Engineer: The target is a bacterial acyl carrier protein: MTPNAQILHNKINEVLEESGRERVAELTPLARLKQDLDLDSLDLAVLTVKIEAATGIDIFADGLVETVGEILAKMQR

The starting antibody Fv, numbered sequentially along each chain, is: VH: QVQLVQSGAELKKPGSSVKVSCKASGYTNSVSDFNWVKQAPGQGLEWIGRIMNGSGETHYNQDFKDKATLTVDKSTNTAYMELSSLRSEDTAVYYCARLLLSLGIDWGQGTLVTVSS VL: DIQMTQSPSTLSASVGDRVTITCKASENVNNLFSWYQQKPGKAPKLLIYGVSNLGTGVPSRFSGSGSGTDFTLTISSLQPDDFATYYCGQEDPTSWTFGQGTKVEVK

Predicted structure:
């Protein structure tokens, strides 16, 4: 697992826990943020802030993302 | 680590059906998938479809939507693929696979299905 | 659906050669693009994911590059363990598409 994949997985779990939801032990990069992880607009805003704080990368700078894998790809830039 | 174990080889007659299983060992509370991939003898990889473990939502390659039916049993963490109306062209090794951030891609060992008259 | 076309279909090479395999998509690929290695009788093995990231335990002689519709797998110095068939693939929430494969065989 790459460092960015670990950061992303951890930050998603932080968002889930802070909203009272259970951590996800295994996560596919194909998971859709809204449909599969049930992340609403507020959750996504929090997630974006957490990733920027950890990596310096604004994952929405270049457009919309729908999946975990799309976030990971943005983190590589 | 998570291991995918598939059911054993099958010898079937044309016109019959077969159900292949893929059992994942390991973690509770996953947002994960099960994919099925066909590889005919001497041929490349052909994606059949995907089923999401939690929701049961499916996506099919259009070439297989009338051939394959994907299901999952969450209580046993086991995915199933049923192939209907078997023909000789369905002879292949069938793989299950999962795409996971922690492991990349995890492949089952493959299940040989042979269709002969 | 995106179509993936690999070149070449077969490649003869010697140990120590630099090997380049290309994959062309019929339309722009998002960033979930991978390369796989497969040996006879075995399941495929992930080499490269996300265009350029090495899979776990994959030797550094393997590298991936590309964007848009054009992608490349490079083996900088071919080793005996590298004679195999290679596939490109792209993954999205509704599909998983593979190239037709490239067999790398001993010259």
């Amino acid at each position: 697992m790459t460092p960015n994949a670990q950061i992303l997985h951890n930050k998603i779990n932080e968002v889930l826990e802070e909203s009272g939801r259970e951590r996800v032990a295994e996560l596919t990069p194909l998971a859709r943020l809204k449909q599969d992880l049930d992340l609403d607009s507020l959750d996504l805003a929090v997630l974006t802030v957490k990733i920027e704080a950890a990596t310096g990368i604004d994952i929405f700078a270049d457009g919309l993302v729908e999946t975990v894998g799309e976030i990971l790809a943005k983190m590589q830039r | 680590q998570v291991q995918l174990v598939q059911s054993g080889a099958e010898l079937k007659k044309p016109g019959s059906s077969v159900k292949v299983s893929c059992k994942a060992s390991g973690y509770t509370n996953s947002v994960s998938d099960f994919n099925w991939v066909k590889q005919a003898p001497g041929q490349g990889l052909e994606w059949i479809g995907r089923i999401m473990n939690g929701s049961g939502e499916t996506h099919y390659n259009q070439d297989f939507k009338d051939k394959a039916t994907l299901t999952v049993d969450k209580s046993t963490n086991t995915a199933y693929m049923e192939l209907s109306s078997l023909r000789s062209e369905d002879t292949a090794v069938y793989y299950c696979a999962r795409l996971l951030l922690s492991l990349g891609i995890d492949w089952g060992q493959g299940t040989l299905v042979t269709v002969s008259s | 659906d995106i179509q993936m076309t690999q070149s070449p279909s077969t490649l003869s090479a010697s140990v120590g050669d630099r090997v380049t395999i290309t994959c062309k998509a019929s339309e722009n690929v998002n960033n979930l693009f991978s390369w796989y290695q497969q040996k006879p009788g075995k399941a495929p093995k992930l080499l490269i994911y996300g265009v350029s990231n090495l899979g776990t335990g994959v030797p550094s002689r393997f590298s991936g590059s590309g964007s848009g519709t054009d992608f490349t797998l490079t083996i900088s110095s071919l080793q005996p363990d590298d004679f195999a068939t290679y596939y490109c693939g792209q993954e999205d929430p509704t599909s998983w598409t593979f190239g037709q494969g490239t067999k790398v065989e001993v010259k």

All structures and effects on binding here are computed predictions, not measurements.

How does heavy-chain L99F, L100V and L101Y, all in CDR-H3, rate as a change to binding?

Analyst: Very harmful, the prediction says. In the template, heavy-chain Leu99 and Leu101 make backbone hydrogen bonds to the target's strand at Thr28 and Leu27, and both pack against its Pro29, while heavy-chain Leu100 only grazes that stretch. The variant cannot be placed reliably. The aromatic rings may be too bulky, but no edit is isolated.

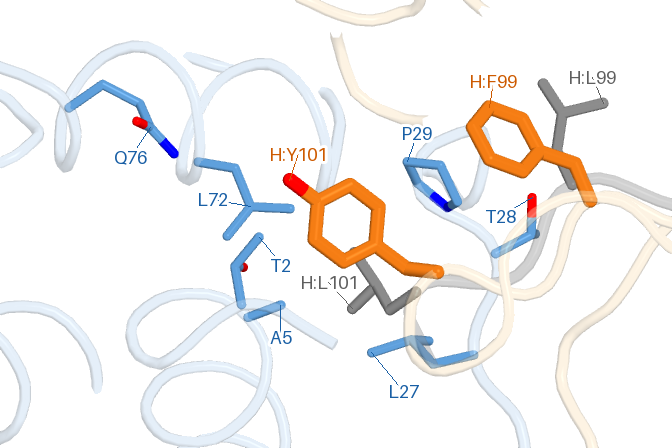
Heavy-chain L101Y and L99F near target Leu27, Thr28 and Pro29, with old side chains gray, new ones orange and target residues blue. These views use one predicted model apiece and draw its polar contacts as dashes; only those that persist from model to model count as bonds in the text.

Engineer: Is heavy-chain D33E with light-chain L32V and E91N affinity-enhancing, affinity-reducing or neutral?

Analyst: Affinity-reducing, as modelled. Heavy-chain Glu33 in CDR-H1 reaches further than aspartate, hydrogen bonding to target Thr28 and resting on Leu30. However, light-chain position 32 in CDR-L1 loses target Gly69, position 91 in CDR-L3 loses its faint touch on target Leu30, and heavy-chain Tyr27 leaves target Glu26. Those losses may outweigh the gain.

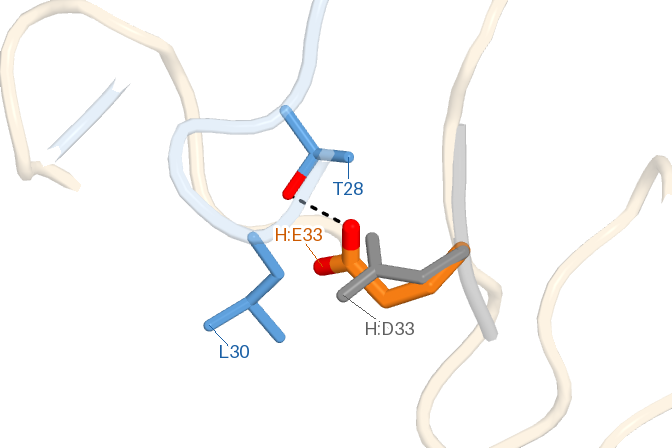
Heavy-chain D33E beside target Thr28 and Leu30.

Engineer: With heavy-chain N29F and R98Y, does binding drop?

Analyst: Yes, predicted binding drops. Heavy-chain Asn29 in CDR-H1 hydrogen bonds to the backbone of target Arg23 and Ala25, whereas phenylalanine here just brushes target Glu26. In CDR-H3, heavy-chain Arg98 forms a salt bridge with that same glutamate, which an uncharged tyrosine cannot replace. Two polar attachments go at once.

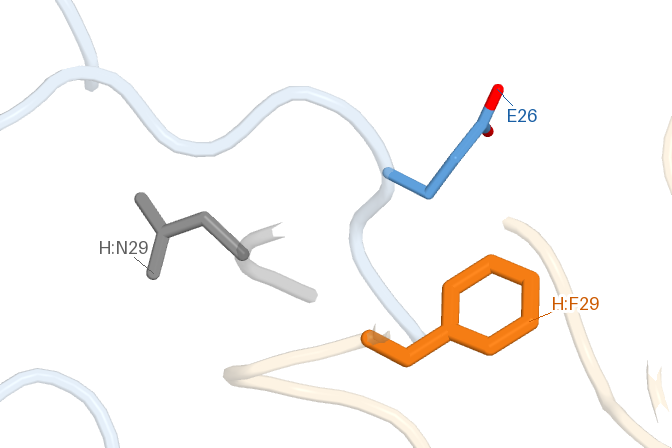
Heavy-chain N29F near target Glu26, with the old binder laid onto the new pose.

Engineer: Sort heavy-chain S30K, R50I and L101Y: stronger binder, weaker binder or no change?

Analyst: A much weaker binder is expected, with no dependable pose. The edits touch all three heavy-chain loops: Ser30 hydrogen bonds to target Glu26, Arg50 lies against target Leu30, and Leu101 meets target Leu27, Pro29 and Val68. L101Y recurs in a severe loss, which makes it a suspect.

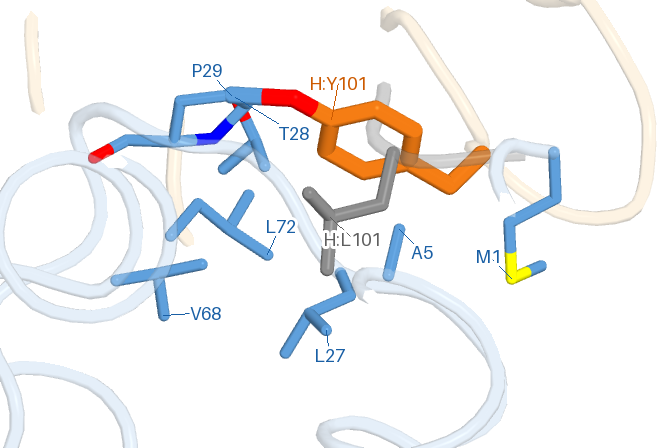
Heavy-chain L101Y among target Leu27, Pro29 and Val68.

Engineer: Which binds more tightly, the template or the variant with heavy-chain N29I and R50W?

Analyst: The template, by prediction. Heavy-chain Ile29 keeps the backbone bond to target Ala25 and adds one to Glu26, but loses the target's Glu22 and Arg23. Heavy-chain Trp50 in CDR-H2 covers target Leu30 as arginine does. New contacts elsewhere, including heavy-chain Asp33 to target Thr28, apparently do not compensate.

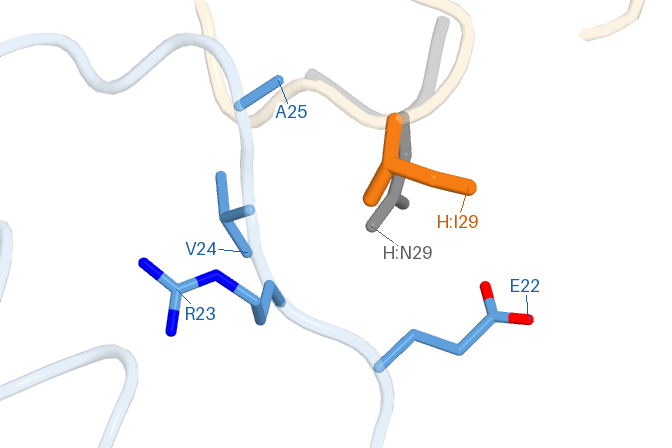
Heavy-chain N29I beside target Glu22, Arg23, Val24 and Ala25.

Engineer: Where does the variant with heavy-chain V31G, R50P and S102K stand relative to the template?

Analyst: Behind it in predicted binding, and its placement is uncertain. Heavy-chain Val31 in CDR-H1 pairs its backbone with target Glu26 and Thr28 and nestles against the target's Val24, Leu27 and Leu37. Glycine has no side chain for that greasy patch. The other edits alter residues touching target Leu30 and Met1, so the cause stays open.

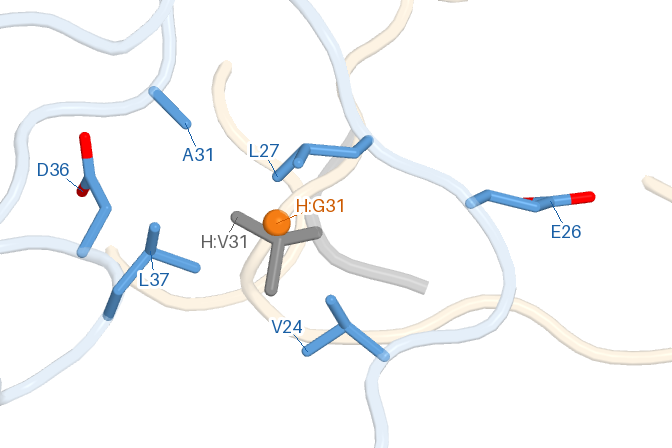
Heavy-chain V31G near target Val24, Leu27 and Leu37.

Engineer: Rate heavy-chain N29F and E57A together with light-chain P93E.

Analyst: Harmful, most likely. Heavy-chain Phe29 now lies along target Glu22 to Val24, though without the hydrogen bond to Arg23. Heavy-chain Ala57 in CDR-H2 gives up a salt bridge to target Arg32. Light-chain Glu93 in CDR-L3 also loses proline's contact with that arginine and brings negative charge near target Glu66 and Glu70.

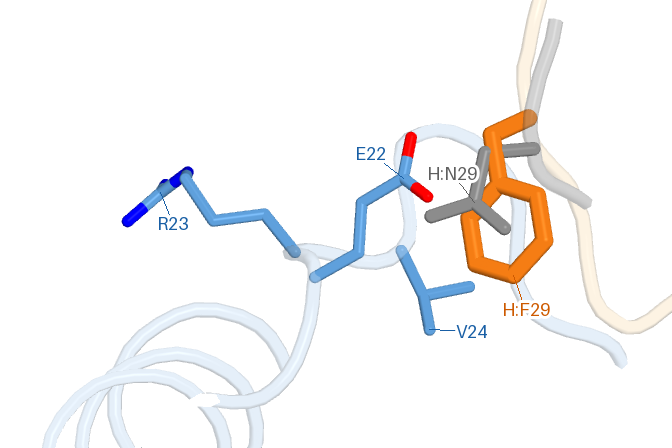
Heavy-chain N29F beside target Glu22, Arg23 and Val24.

Engineer: How would you classify heavy-chain D33N with light-chain N31R and Y49R?

Analyst: As reducing computed affinity. Light-chain Arg31 in CDR-L1 gains a salt bridge to target Glu70, and heavy-chain Asn33 engages target Thr28 and Leu30, while light-chain framework position 49 stays marginal. But heavy-chain Asn29, Val31 and Leu99 lose their packing against target Glu22, Leu37 and Pro29, respectively. The new contacts may come at the expense of the existing fit.

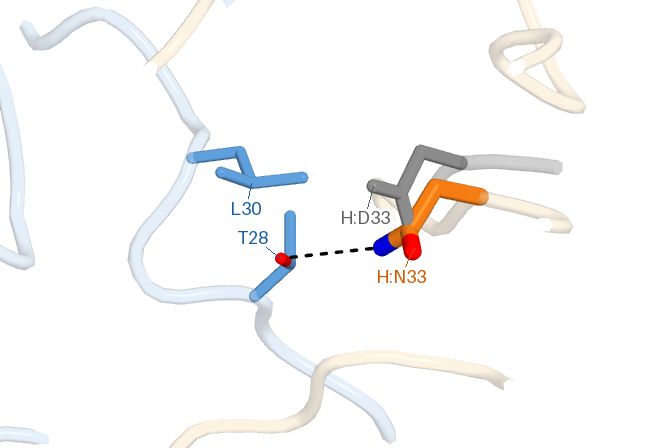
Heavy-chain D33N beside target Thr28 and Leu30.

Engineer: Does binding fall with light-chain Y49S and T56F?

Analyst: No, it is predicted to hold about steady. Light-chain Tyr49 only skims target Thr2 and Leu72, so serine has little to lose. Light-chain position 56 in CDR-L2 makes no lasting contact with either side chain. The template stays unchanged.

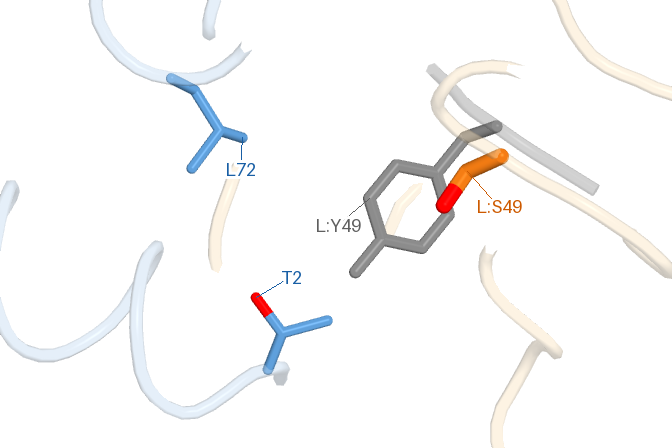
Light-chain Y49S near target Thr2 and Leu72.

Engineer: Which bin takes heavy-chain L101Y with light-chain N31T: stronger, weaker or unchanged?

Analyst: Far weaker, as computed, with no trustworthy bound arrangement. Light-chain Asn31 hardly reaches target Glu70, whereas heavy-chain Leu101 sits against a hydrophobic patch. All three variants containing L101Y fare very badly with different companions, suggesting that the patch does not accommodate a large ring with a polar tip.

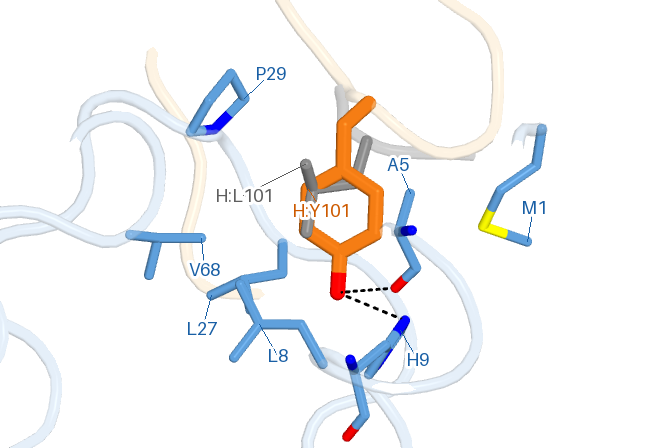
Heavy-chain L101Y among target His9, Leu27, Pro29 and Val68.

Engineer: Compare heavy-chain D33N, L99F and S102G with the template. Which holds the target more tightly?

Analyst: The template is expected to. Heavy-chain Phe99 keeps leucine's contacts, so a ring can fit there, and heavy-chain Asn33 and Ser32 gain hydrogen bonds to the target's strand. Yet heavy-chain Gly102 in CDR-H3 loses target Met1, and the unedited heavy-chain Asn29 lets go of target Glu22, Arg23 and Ala25. Releasing that loop may be the greater cost.

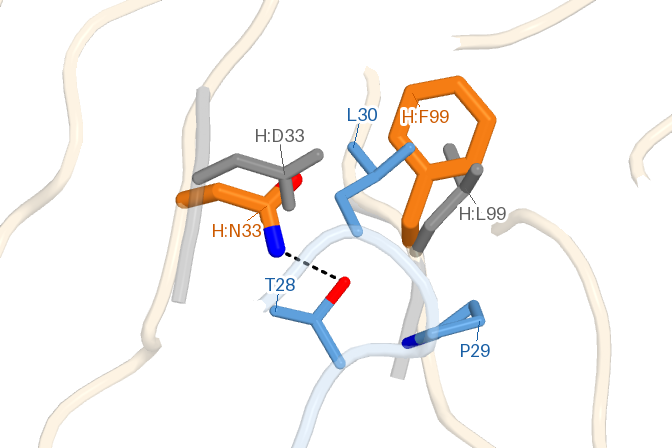
Heavy-chain L99F and D33N by target Thr28, Pro29 and Leu30.

Engineer: Where does heavy-chain G104A with light-chain E91L and P93E stand?

Analyst: Ahead of the template in modelled binding, so all three edits carry forward. Light-chain Leu91 packs against target Leu30, which glutamate scarcely reaches, and a nonpolar partner plausibly suits that leucine better. Heavy-chain Asp33 also engages target Thr28 and Leu30, although heavy-chain Leu99 loses its bond to that threonine. Heavy-chain Ala104 in CDR-H3 has no stable contact, and light-chain Glu93 sits near the like-charged target Glu70. The credit belongs to the set.

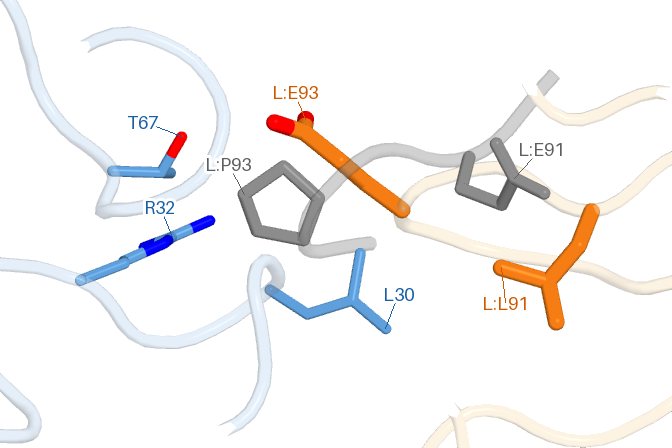
Light-chain P93E and E91L near target Leu30, Arg32 and Thr67.

Engineer: On this new template, how do heavy-chain N29I and L100S rate?

Analyst: Most likely harmful. Heavy-chain Ile29 touches target Val24 and retains the backbone bond to Ala25, but lacks the amide that hydrogen bonds to target Arg23. Heavy-chain position 100 only grazes target Leu27 and Pro29 either way. The lost bond is a possible cause, as is an effect of serine on loop shape.

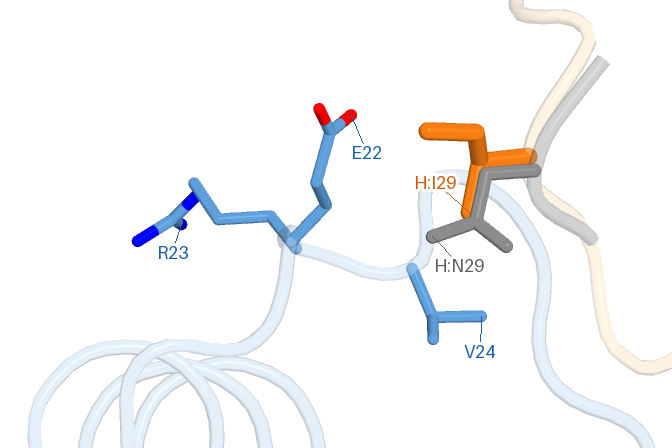
Heavy-chain N29I beside target Glu22, Arg23 and Val24.

Engineer: Do heavy-chain L99D and L100I enhance affinity, reduce it or leave it alone?

Analyst: They sharply reduce predicted affinity, and no convincing pose emerges. Heavy-chain Leu99 covers target Pro29 and Leu30, so aspartate would put a charge against nonpolar surface. That seems a likelier cause than the conservative swap at the lightly engaged position next door.

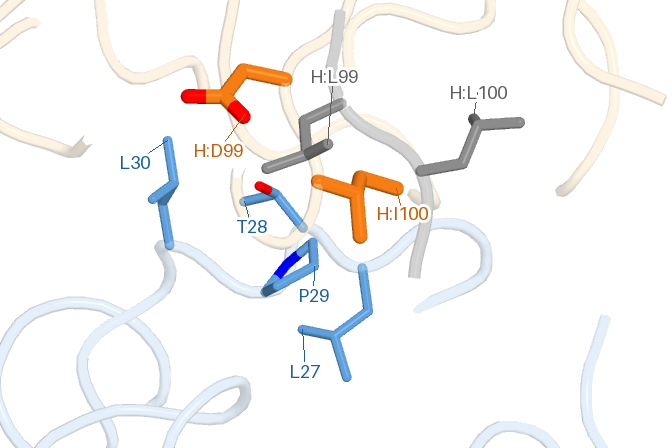
Heavy-chain L100I and L99D near target Leu27 to Leu30, with the variant laid onto the earlier design's pose.

Engineer: Judge heavy-chain S30Y, S32V and L101T. Does binding drop?

Analyst: Yes, steeply in the prediction, which leaves the new contacts unresolved. In the template, heavy-chain Leu101 packs among target Ala5, His9, Pro29 and Leu72, and threonine may be too short and polar for that site. Both CDR-H1 serines lie by target Glu26, so enlarging them could also contribute.

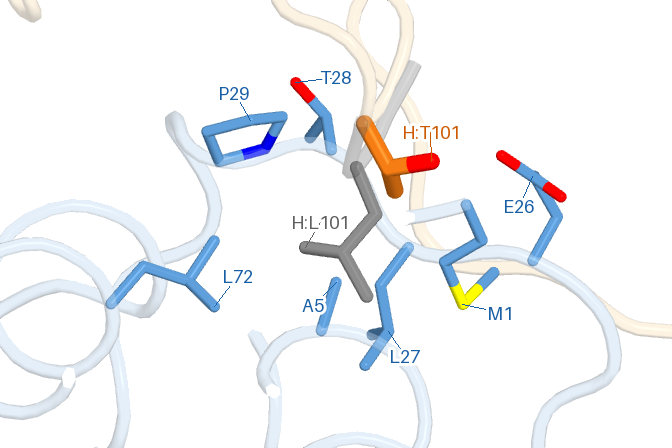
Heavy-chain L101T among target Ala5, Leu27, Pro29 and Leu72.

Engineer: Sort heavy-chain M52I with light-chain E93H: stronger, weaker or no change?

Analyst: A stronger binder, as modelled, and it becomes the template. Heavy-chain Ile52 in CDR-H2 keeps methionine's contact with target Leu30 using a branched, less flexible side chain. Light-chain His93 removes the like-charge pairing with target Glu70, and heavy-chain Ser55 gains a backbone hydrogen bond to target Asp36. Either edit could be responsible.

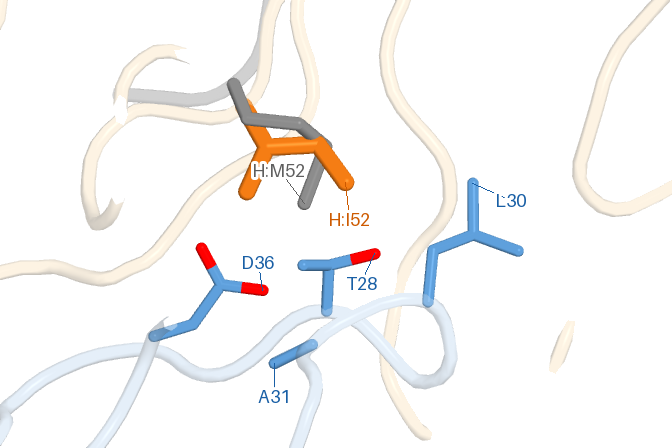
Heavy-chain M52I near target Thr28, Leu30 and Asp36.

Engineer: Which is tighter, the template or heavy-chain S32F and L100P with light-chain H93E?

Analyst: The variant, by prediction, and its edits are kept. Heavy-chain Phe32 packs against target Glu26, where serine makes only glancing contact. Heavy-chain Pro100 stays peripheral but may stiffen CDR-H3. Heavy-chain Leu99 regains its bond to target Thr28, and heavy-chain Val31 trades target Val24 for Leu27. Light-chain Glu93 returns near target Glu70, so any repulsion there appears affordable.

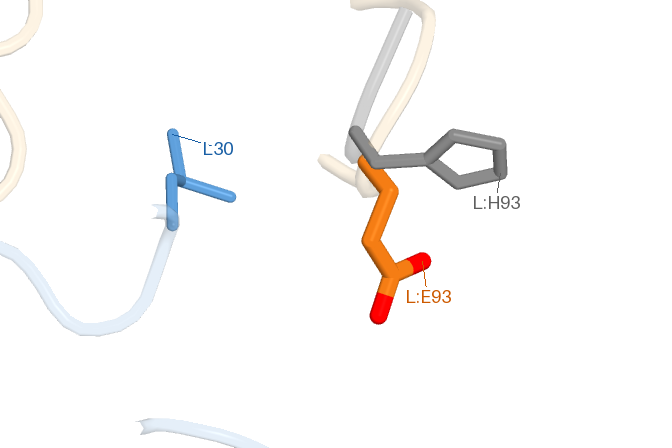
Light-chain H93E near target Leu30.

Engineer: Where do heavy-chain N29Y and S30Y stand against that template?

Analyst: About level in computed binding, so they are not adopted. Heavy-chain Tyr29 keeps the backbone bond to target Ala25, and the two rings spread along target Glu22 to Glu26. That packing may offset the lost side-chain hydrogen bonds to the target's backbone. Asparagine is evidently replaceable in this setting.

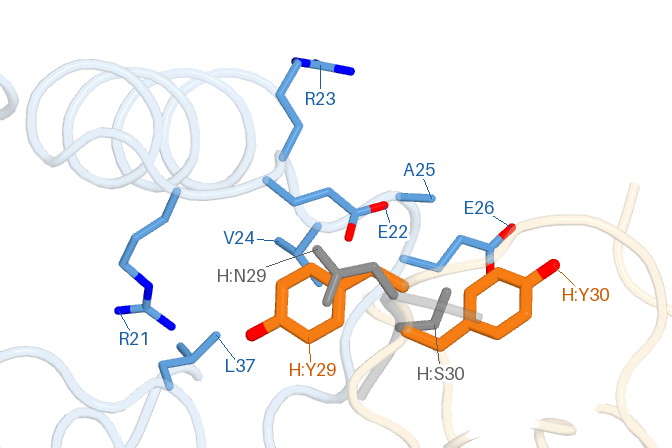
Heavy-chain N29Y and S30Y along target Glu22 to Glu26.

Engineer: Which design is best overall?

Analyst: The one carrying heavy-chain S32F, M52I, L100P and G104A with light-chain E91L and P93E. It is predicted to bind far better than the start, with a confidently modelled interface: VH: QVQLVQSGAELKKPGSSVKVSCKASGYTNSVFDFNWVKQAPGQGLEWIGRIINGSGETHYNQDFKDKATLTVDKSTNTAYMELSSLRSEDTAVYYCARLPLSLAIDWGQGTLVTVSS VL: DIQMTQSPSTLSASVGDRVTITCKASENVNNLFSWYQQKPGKAPKLLIYGVSNLGTGVPSRFSGSGSGTDFTLTISSLQPDDFATYYCGQLDETSWTFGQGTKVEVK

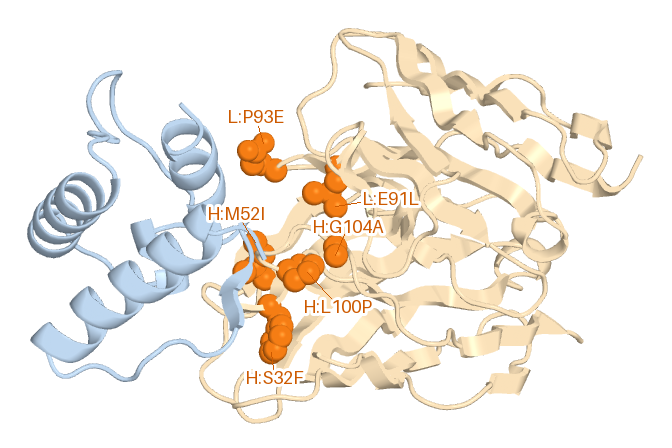
The whole final complex, with the target pale blue, the binder pale orange and side chains that differ from the start as orange spheres.

Engineer: What does this target want from a binder?

Analyst: The predictions favor backbone hydrogen bonds to its Glu26 to Thr28 strand from heavy-chain Val31, Leu99 and Leu101, whose aliphatic side chains cover the nearby nonpolar surface. They favor surrounding target Leu30 with light-chain Leu91 and heavy-chain Asp33, Arg50, Ile52 and Leu99. Target Glu26 takes a salt bridge from heavy-chain Arg98 and packing from heavy-chain Phe32, while target Arg32 pairs with heavy-chain Glu57. Heavy-chain position 29 is best kept against the target's Glu22 to Ala25 loop, with asparagine or, alongside heavy-chain Tyr30, tyrosine.

They disfavor tyrosine or threonine at heavy-chain 101, aspartate at 99, glycine at 31, and removing either salt bridge. Extra contacts often fail to pay when established ones slip. Because every variant combines edits, each of these single-position preferences remains an inference.